The target is the bacterial regulator of nucleoside diphosphate kinase, or a domain of it. The site considered here spans helices, strands and loops, and mixes nonpolar side chains with polar and charged ones.

Target sequence: MRSEQTLIVTEADLERLRQVVDHNGGGRTAEFAEMLDAELTRARVVASEEVPPDVVTMNSKVVFEDEQSGERREVTLVYPRDASSDDGRISVLAPIGSALIGLTVGQTITWPLPGGRSKRLRIVAVPYQPEASGHYNL

The starting design is a 78-residue minibinder: SESSSLISREEMRELFIEEMKERGLDESYYWLIDIVVEYGMRLFRERGLKSKAAARRLVRRILDDEIEAIKKFLRRLQ

Modelled complex:
């Protein structure tokens, strides 16, 4: 559990994410949208110019590592309309995407696996963050 | 039940992909696909299951349980 962990979200992302939650209140993703909304309610909101460069924001590239195997994956966290399996673009409404938003390099996720097992993933880098690159309006 | 002895790893993978799509899991969850397929193949063999219908029921159960575990995890982030 990460109850003492502060999620950081830009004001711009929060506005767009709230629209995503509103538009996905019905259907297969509704419960995940509601859980995302709850996370956003407790997030620390900052201006895009103030977000630390190692925070996962919308449209950021994120590298995470399986702590046991050392295997790394790179994904881009995107709005649902931009999701694509071929490019590693993960919707923020996907379960792993909603777990990534607002995390900082060094933080971990304990992801559940079938049979009561789990996989511990660490955020190792944010190679591209729009805000750090001056791209405030993606 | 001649057909059940022919459930291949690739057939199990296809079942997982189909059932993941029906549950709103996007392809980003596919980063764990080999893990869930291996688990499904192991349980299929251990339980003596032999048909594609039994494999699909097993896959559905695995995914429904996994979804509930994911929901518990996400709620703890709150």
């Amino acid at each position: 559990m990460r109850s003492e962990q502060t999620l950081i979200v830009t004001e711009a992302d929060l506005e767009r994410l709230r629209q995503v939650v509103d538009h996905n209140g019905g259907g297969r993703t509704a419960e995940f949208a509601e859980m995302l909304d709850a996370e956003l309610t407790r997030a620390r909101v900052v201006a895009s110019e103030e977000v630390p460069p190692d925070v996962v924001t919308m449209n950021s590239k994120v590298v995470f590592e399986d702590e046991q195997s050392g295997e790394r994956r790179e994904v881009t966290l995107v709005y649902p309309r931009d999701a694509s399996s071929d490019d590693g673009r993960i919707s923020v409404l996907a379960p792993i995407g909603s777990a990534l938003i607002g995390l900082t390099v060094g933080q971990t996720i304990t992801w559940p696996l079938p049979g009561g097992r789990s996989k511990r993933l660490r955020i190792v880098a944010v190679p591209y963050q729009p805000e750090a690159s001056g791209h405030y309006n993606l | 039940s001649e057909s059940s002895s022919l459930i291949s790893r690739e057939e199990m993978r296809e079942l997982f992909i189909e059932e993941m799509k029906e549950r709103g899991l996007d392809e980003s969850y596919y980063w764990l696909i080999d893990i869930v397929v291996e688990y499904g193949m192991r349980l299929f063999r251990e339980r003596g299951l032999k048909s594609k219908a039994a494999a699909r029921r097993l896959v559905r159960r695995i995914l429904d349980d996994e979804i509930e575990a994911i929901k518990k995890f996400l709620r703890r982030l709150q």

All structures and binding outcomes here are computed predictions, with no experimental measurement behind them. Each candidate is made from, and compared with, the template, meaning the best design so far. Substitutions are always in the binder, and target residues are labelled as such.

The predicted binding outcome for K71M, relative to the starting template, is a large loss. K71, in helix 4, lies against target E31 and M35 and forms a salt bridge with the glutamate. With methionine, no reliable complex emerges. The new side chain is long but uncharged, which suggests that the positive charge matters.

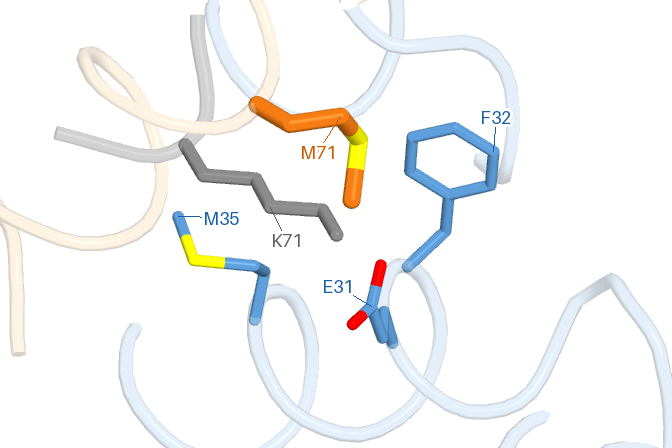
K71M near target E31, F32 and M35, with the old side chain in gray, the new one in orange and target residues in blue. In every panel, a dashed line is a polar contact in that particular model; the discussion ignores those that don't recur across predictions.

Should K21I/A69E/R76K be made, recognition of the target is predicted to deteriorate sharply. In the template, K21 in helix 1 has a backbone hydrogen bond with target R28, A69 in helix 4 touches target P112, and R76 has no stable partner. The candidate cannot be placed with confidence, and the substitutions cannot be judged separately.

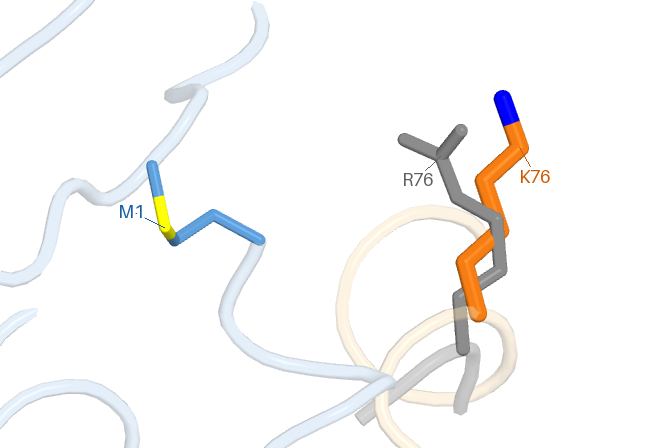
R76K near target M1.

All told, the A69E variant is predicted to bind much more weakly. It too lacks a dependable binding mode, so this substitution could by itself account for the preceding result. A larger, charged side chain probably fits poorly where alanine meets the nonpolar ring of target P112.

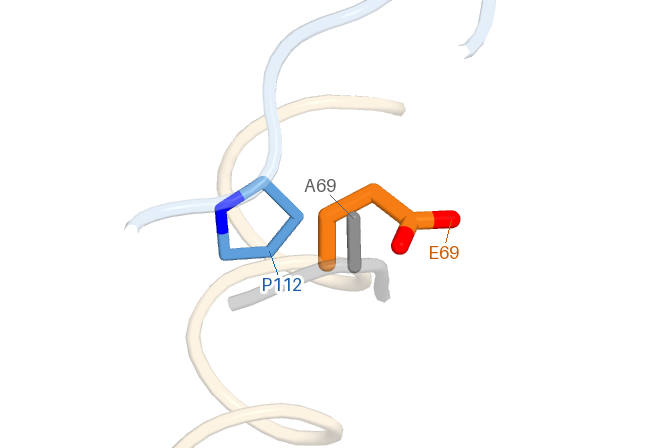
A69E beside target P112.

The modelled complex with E27S/A69L/I70V is likely looser than with the template. S27 in helix 2 still touches target S85, L69 still meets target P112, and V70 stays against target P95 and W111. Binder E66 even gains a hydrogen bond to that tryptophan, so the contacts do not explain the decline.

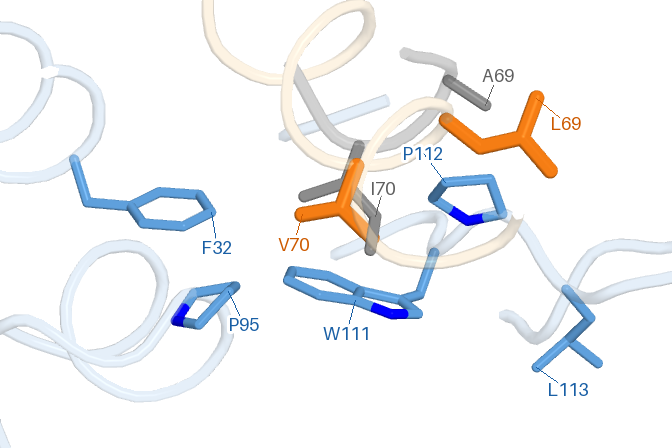
I70V and A69L with target F32, P95, W111, P112 and L113.

With L32D, the binder appears in the model to bind about as tightly. This loop position trades contact with target L113 and K119 for a like-charge approach to target E71. Elsewhere, binder E66 and A69 lose contacts while I35 reaches target P114. The leucine seems dispensable, but the template stays unchanged.

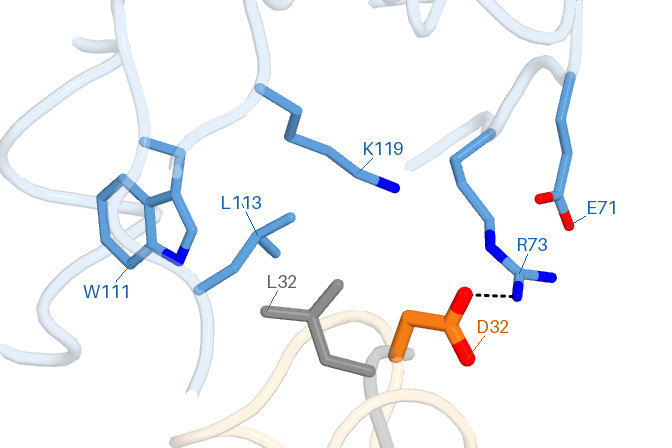
L32D with target E71, R73, W111, L113 and K119.

One would expect Y39F/A69R/K71T to bind far more weakly than the template. Y39 in helix 3 normally rests against target P114 and G115, but this candidate yields no credible complex. Removing the lysine's charge and crowding position 69 are both plausible causes, so little can be inferred about the tyrosine hydroxyl.

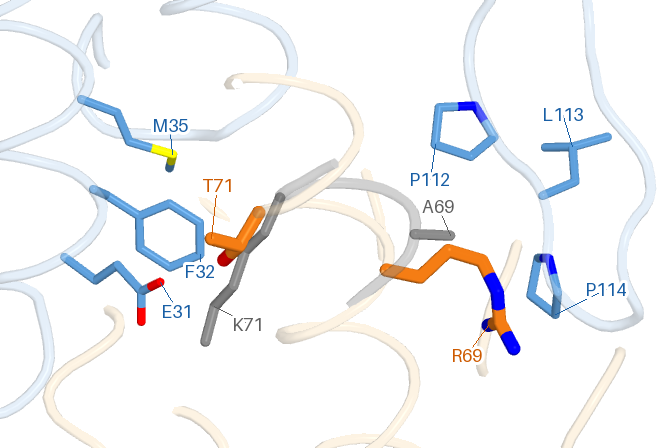
K71T and A69R with target E31, F32, M35, P112, L113 and P114.

For G24A/E27K/E66D, the computed outcome is a large loss. In the template, loop residue G24 grazes target R28, E27 meets target S85, and E66 in helix 4 lies along target L113 and P114. The candidate's placement is uncertain. Lost loop flexibility, charge reversal or the shorter reach of aspartate could each contribute.

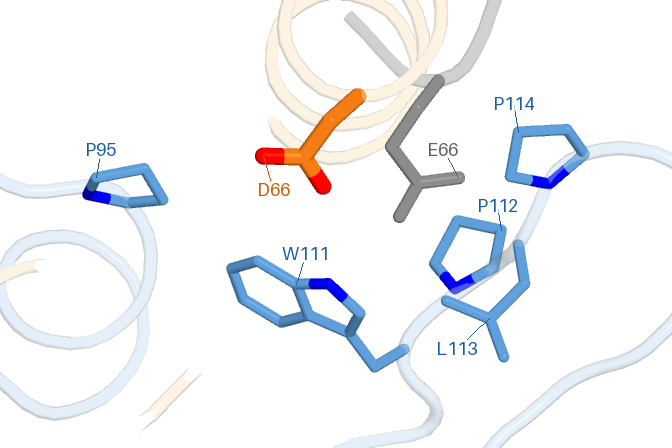
E66D with target P95, W111, P112, L113 and P114.

If E27N/V36L is made, recognition is predicted to improve. Where glutamate merely touches target S85, N27 hydrogen-bonds to the backbone of target R89 and S91 and contacts target I90. An amide can both donate and accept hydrogen bonds, which probably suits this exposed backbone. L36 in helix 3 keeps the contact with target P114, and binder E22 gains a backbone hydrogen bond with target R28. Neither substitution is tested alone, and both enter the template.

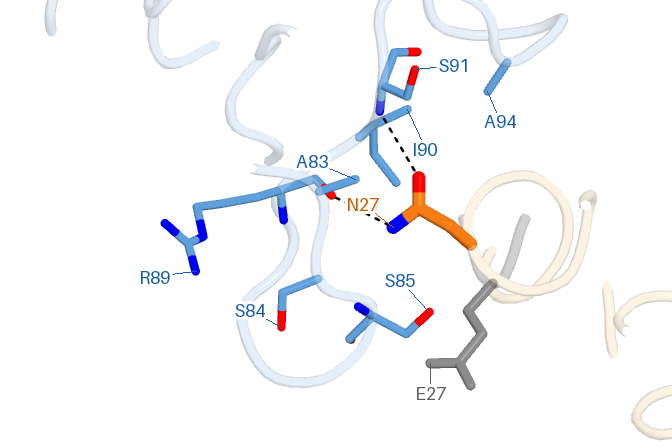
E27N with target A83, S84, S85, R89, I90, S91 and A94.

Overall, the Y29L variant is predicted to bind more strongly. Neither residue at this helix 2 position holds a steady contact with the target, so the effect is presumably indirect. Binder N27 gains a backbone hydrogen bond with target S85 and I35 reaches target K119. However, the backbone bonds with target R28 disappear, as does the contact of binder L32 with target L113, and binder R42 nears the like-charged target R117. Y29L is carried forward.

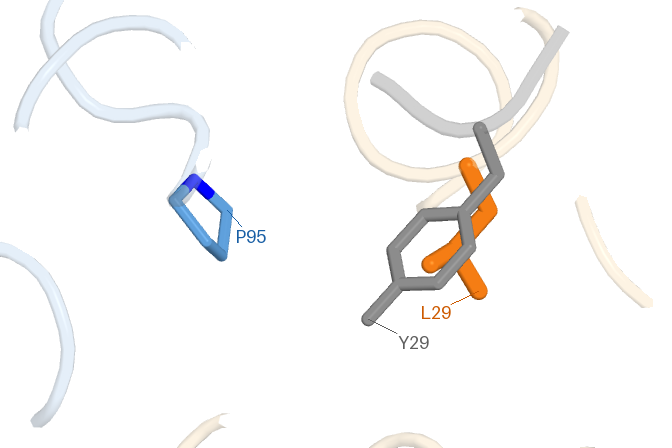
Y29L near target P95.

The predicted complex with D26S/N27L/Y39I is likely much looser than with the template. No trustworthy arrangement is found. The substitutions alter D26, which hydrogen-bonds to target S85, remove the amide that binds the backbone of target R89 and S91, and take the aromatic ring away from target P114 and G115. Leucine cannot make side-chain hydrogen bonds, which may be part of the cost.

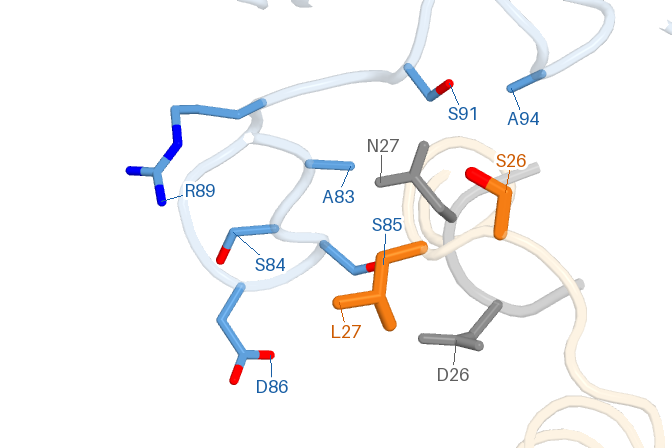
N27L and D26S, laid onto the template's pose, with target A83, S84, S85, D86, R89, S91 and A94.

With R23K/A69V/K71Q, the binder appears by prediction to bind far less tightly. K23 in helix 1 gives up a marginal contact with target R28, while V69 still meets target P112. Q71 only brushes target E31, losing the salt bridge and the contacts with target F32 and M35. Binder Y39, F73 and L77 also lose contacts. The result again fits a need for charge at position 71, although it does not isolate it.

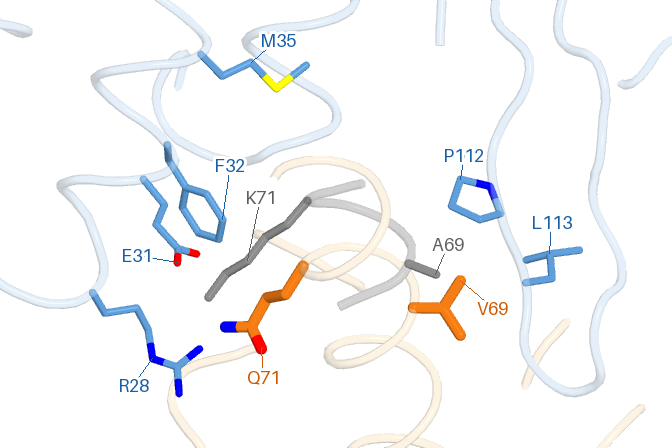
K71Q and A69V with target R28, E31, F32, M35, P112 and L113.

E66L/I70V/F73I would be expected to bind much more weakly than the template. L66 shifts from target L113 and P114 to P112 and L113, while V70 keeps its partners and adds target P112. In helix 4, F73 covers target I109, W111 and P112, but isoleucine keeps only the proline and picks up target M1. Losing the broad aromatic face is one possible cause.

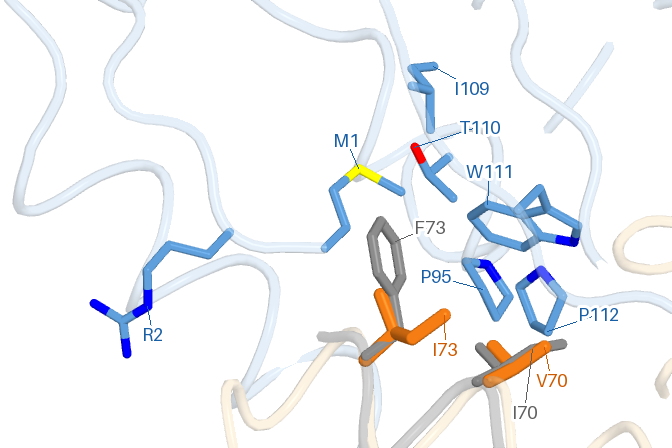
F73I and I70V with target M1, R2, P95, I109, T110, W111 and P112.

The predicted outcome for S28F/E66Q/F73Q is a large loss. F28 in helix 2 turns a glancing contact into packing against target I96 and W111. Q66 and Q73 hydrogen-bond to the backbone of target P112 and T110, respectively. Yet position 73 leaves target I109 and W111, binder N27 loses its bonds with target S85 and S91, and binder I35 leaves target K119. The new contacts apparently fail to compensate.

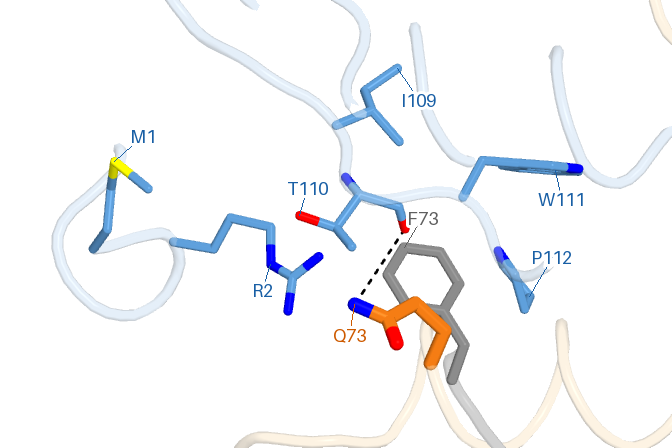
F73Q with target M1, R2, I109, T110, W111 and P112.

Should I35A/F73Q be made, recognition is expected to deteriorate. Alanine in helix 3 no longer reaches target L113 and K119, and Q73 touches only target M1 and P112. Binder E66, K71 and L77 lose contacts as well. Both substitutions remove nonpolar surface, which probably leaves this part of the target less well covered.

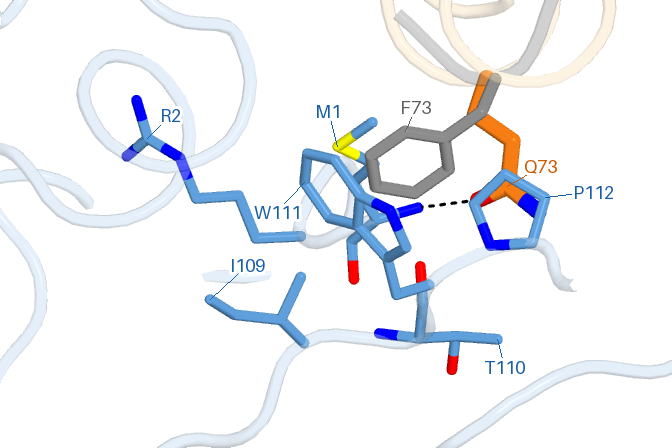
F73Q and the neighboring target residues M1, R2, I109, T110, W111 and P112.

On balance, the N27D/R76D/L77Q variant is predicted to bind more weakly. D27 hydrogen-bonds to target S85 but gives up target R89, I90 and S91, possibly because a carboxylate lacks the amide's hydrogen-bond donor. At the end of helix 4, D76 loses a faint contact with target M1, while Q77 stays against target R2 as leucine does.

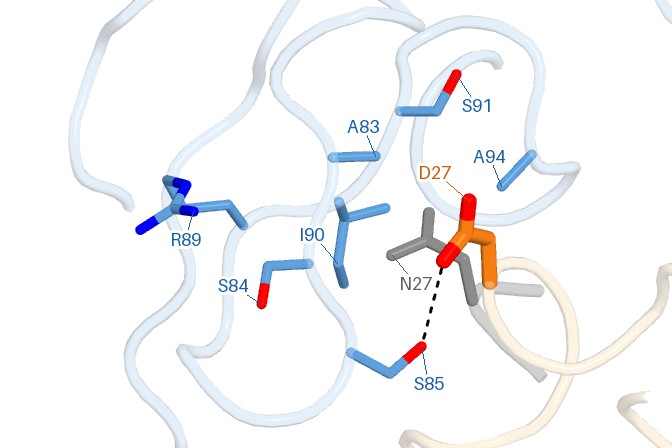
N27D with target A83, S84, S85, R89, I90, S91 and A94.

The computed complex with E66Y/L74F/L77Q is likely tighter than with the template. Y66 keeps target L113 and P114, adds P112, and hydrogen-bonds to target W111 and the P112 backbone. F74 extends the leucine's contacts with target M35 and P95 to E39, S98 and W111, and Q77 gains a hydrogen bond to target R2. The aromatic rings plausibly fill the interface better, though no substitution can be credited alone. The gain comes even though binder A69 leaves target P112, K71 leaves target F32, and R75 loses its salt bridge with target E31. All three substitutions are retained.

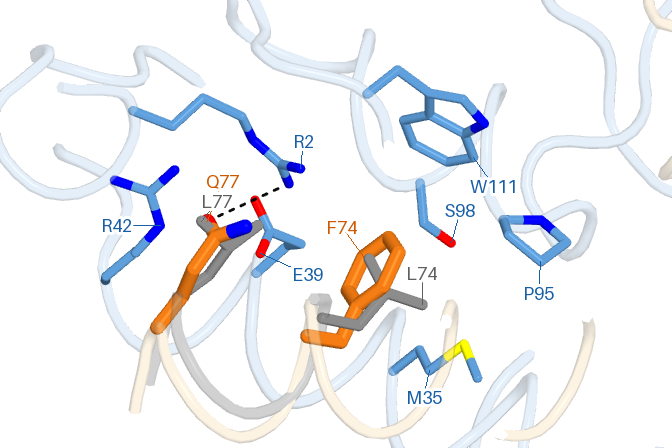
L74F and L77Q with target R2, M35, E39, R42, P95, S98 and W111.

The best design overall therefore carries E27N/Y29L/V36L/E66Y/L74F/L77Q. It is predicted to bind far better than the starting design, and its interface is modelled with confidence.

Final sequence: SESSSLISREEMRELFIEEMKERGLDNSLYWLIDILVEYGMRLFRERGLKSKAAARRLVRRILDDYIEAIKKFFRRQQ

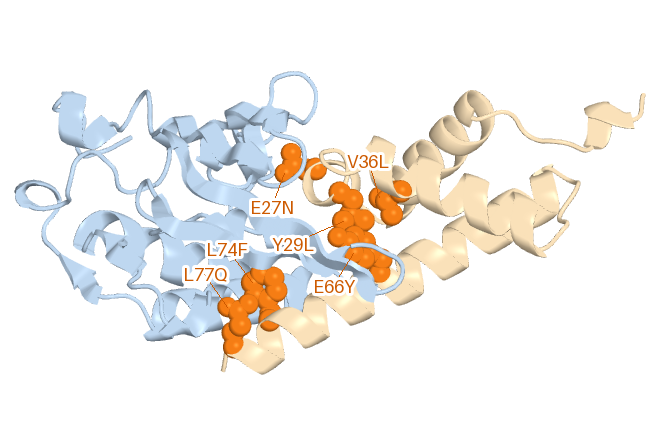
The whole final complex, with the target in pale blue, the binder in pale orange and side chains that differ from the start as orange spheres.

The predictions favor a binder that covers the target's nonpolar surface around P95 and W111 to P114 with large side chains. Binder Y66, I70, F73 and F74 do this from helix 4, supported by I35, L36 and Y39 in helix 3 and by the unvaried W31. Around this core, they favor a positive K71 facing target E31, an amide at binder position 27 for the backbone of target R89 and S91, and possibly Q77 beside target R2. Leucine is preferred to tyrosine at binder position 29, despite making no steady contact.

The predictions argue most directly against removing the charge of binder K71 or putting glutamate at position 69, where every candidate with a residue larger than alanine fares worse. Replacing binder N27 or F73, or shortening I35 or I70, also accompanies predicted losses, although only in combination with other substitutions.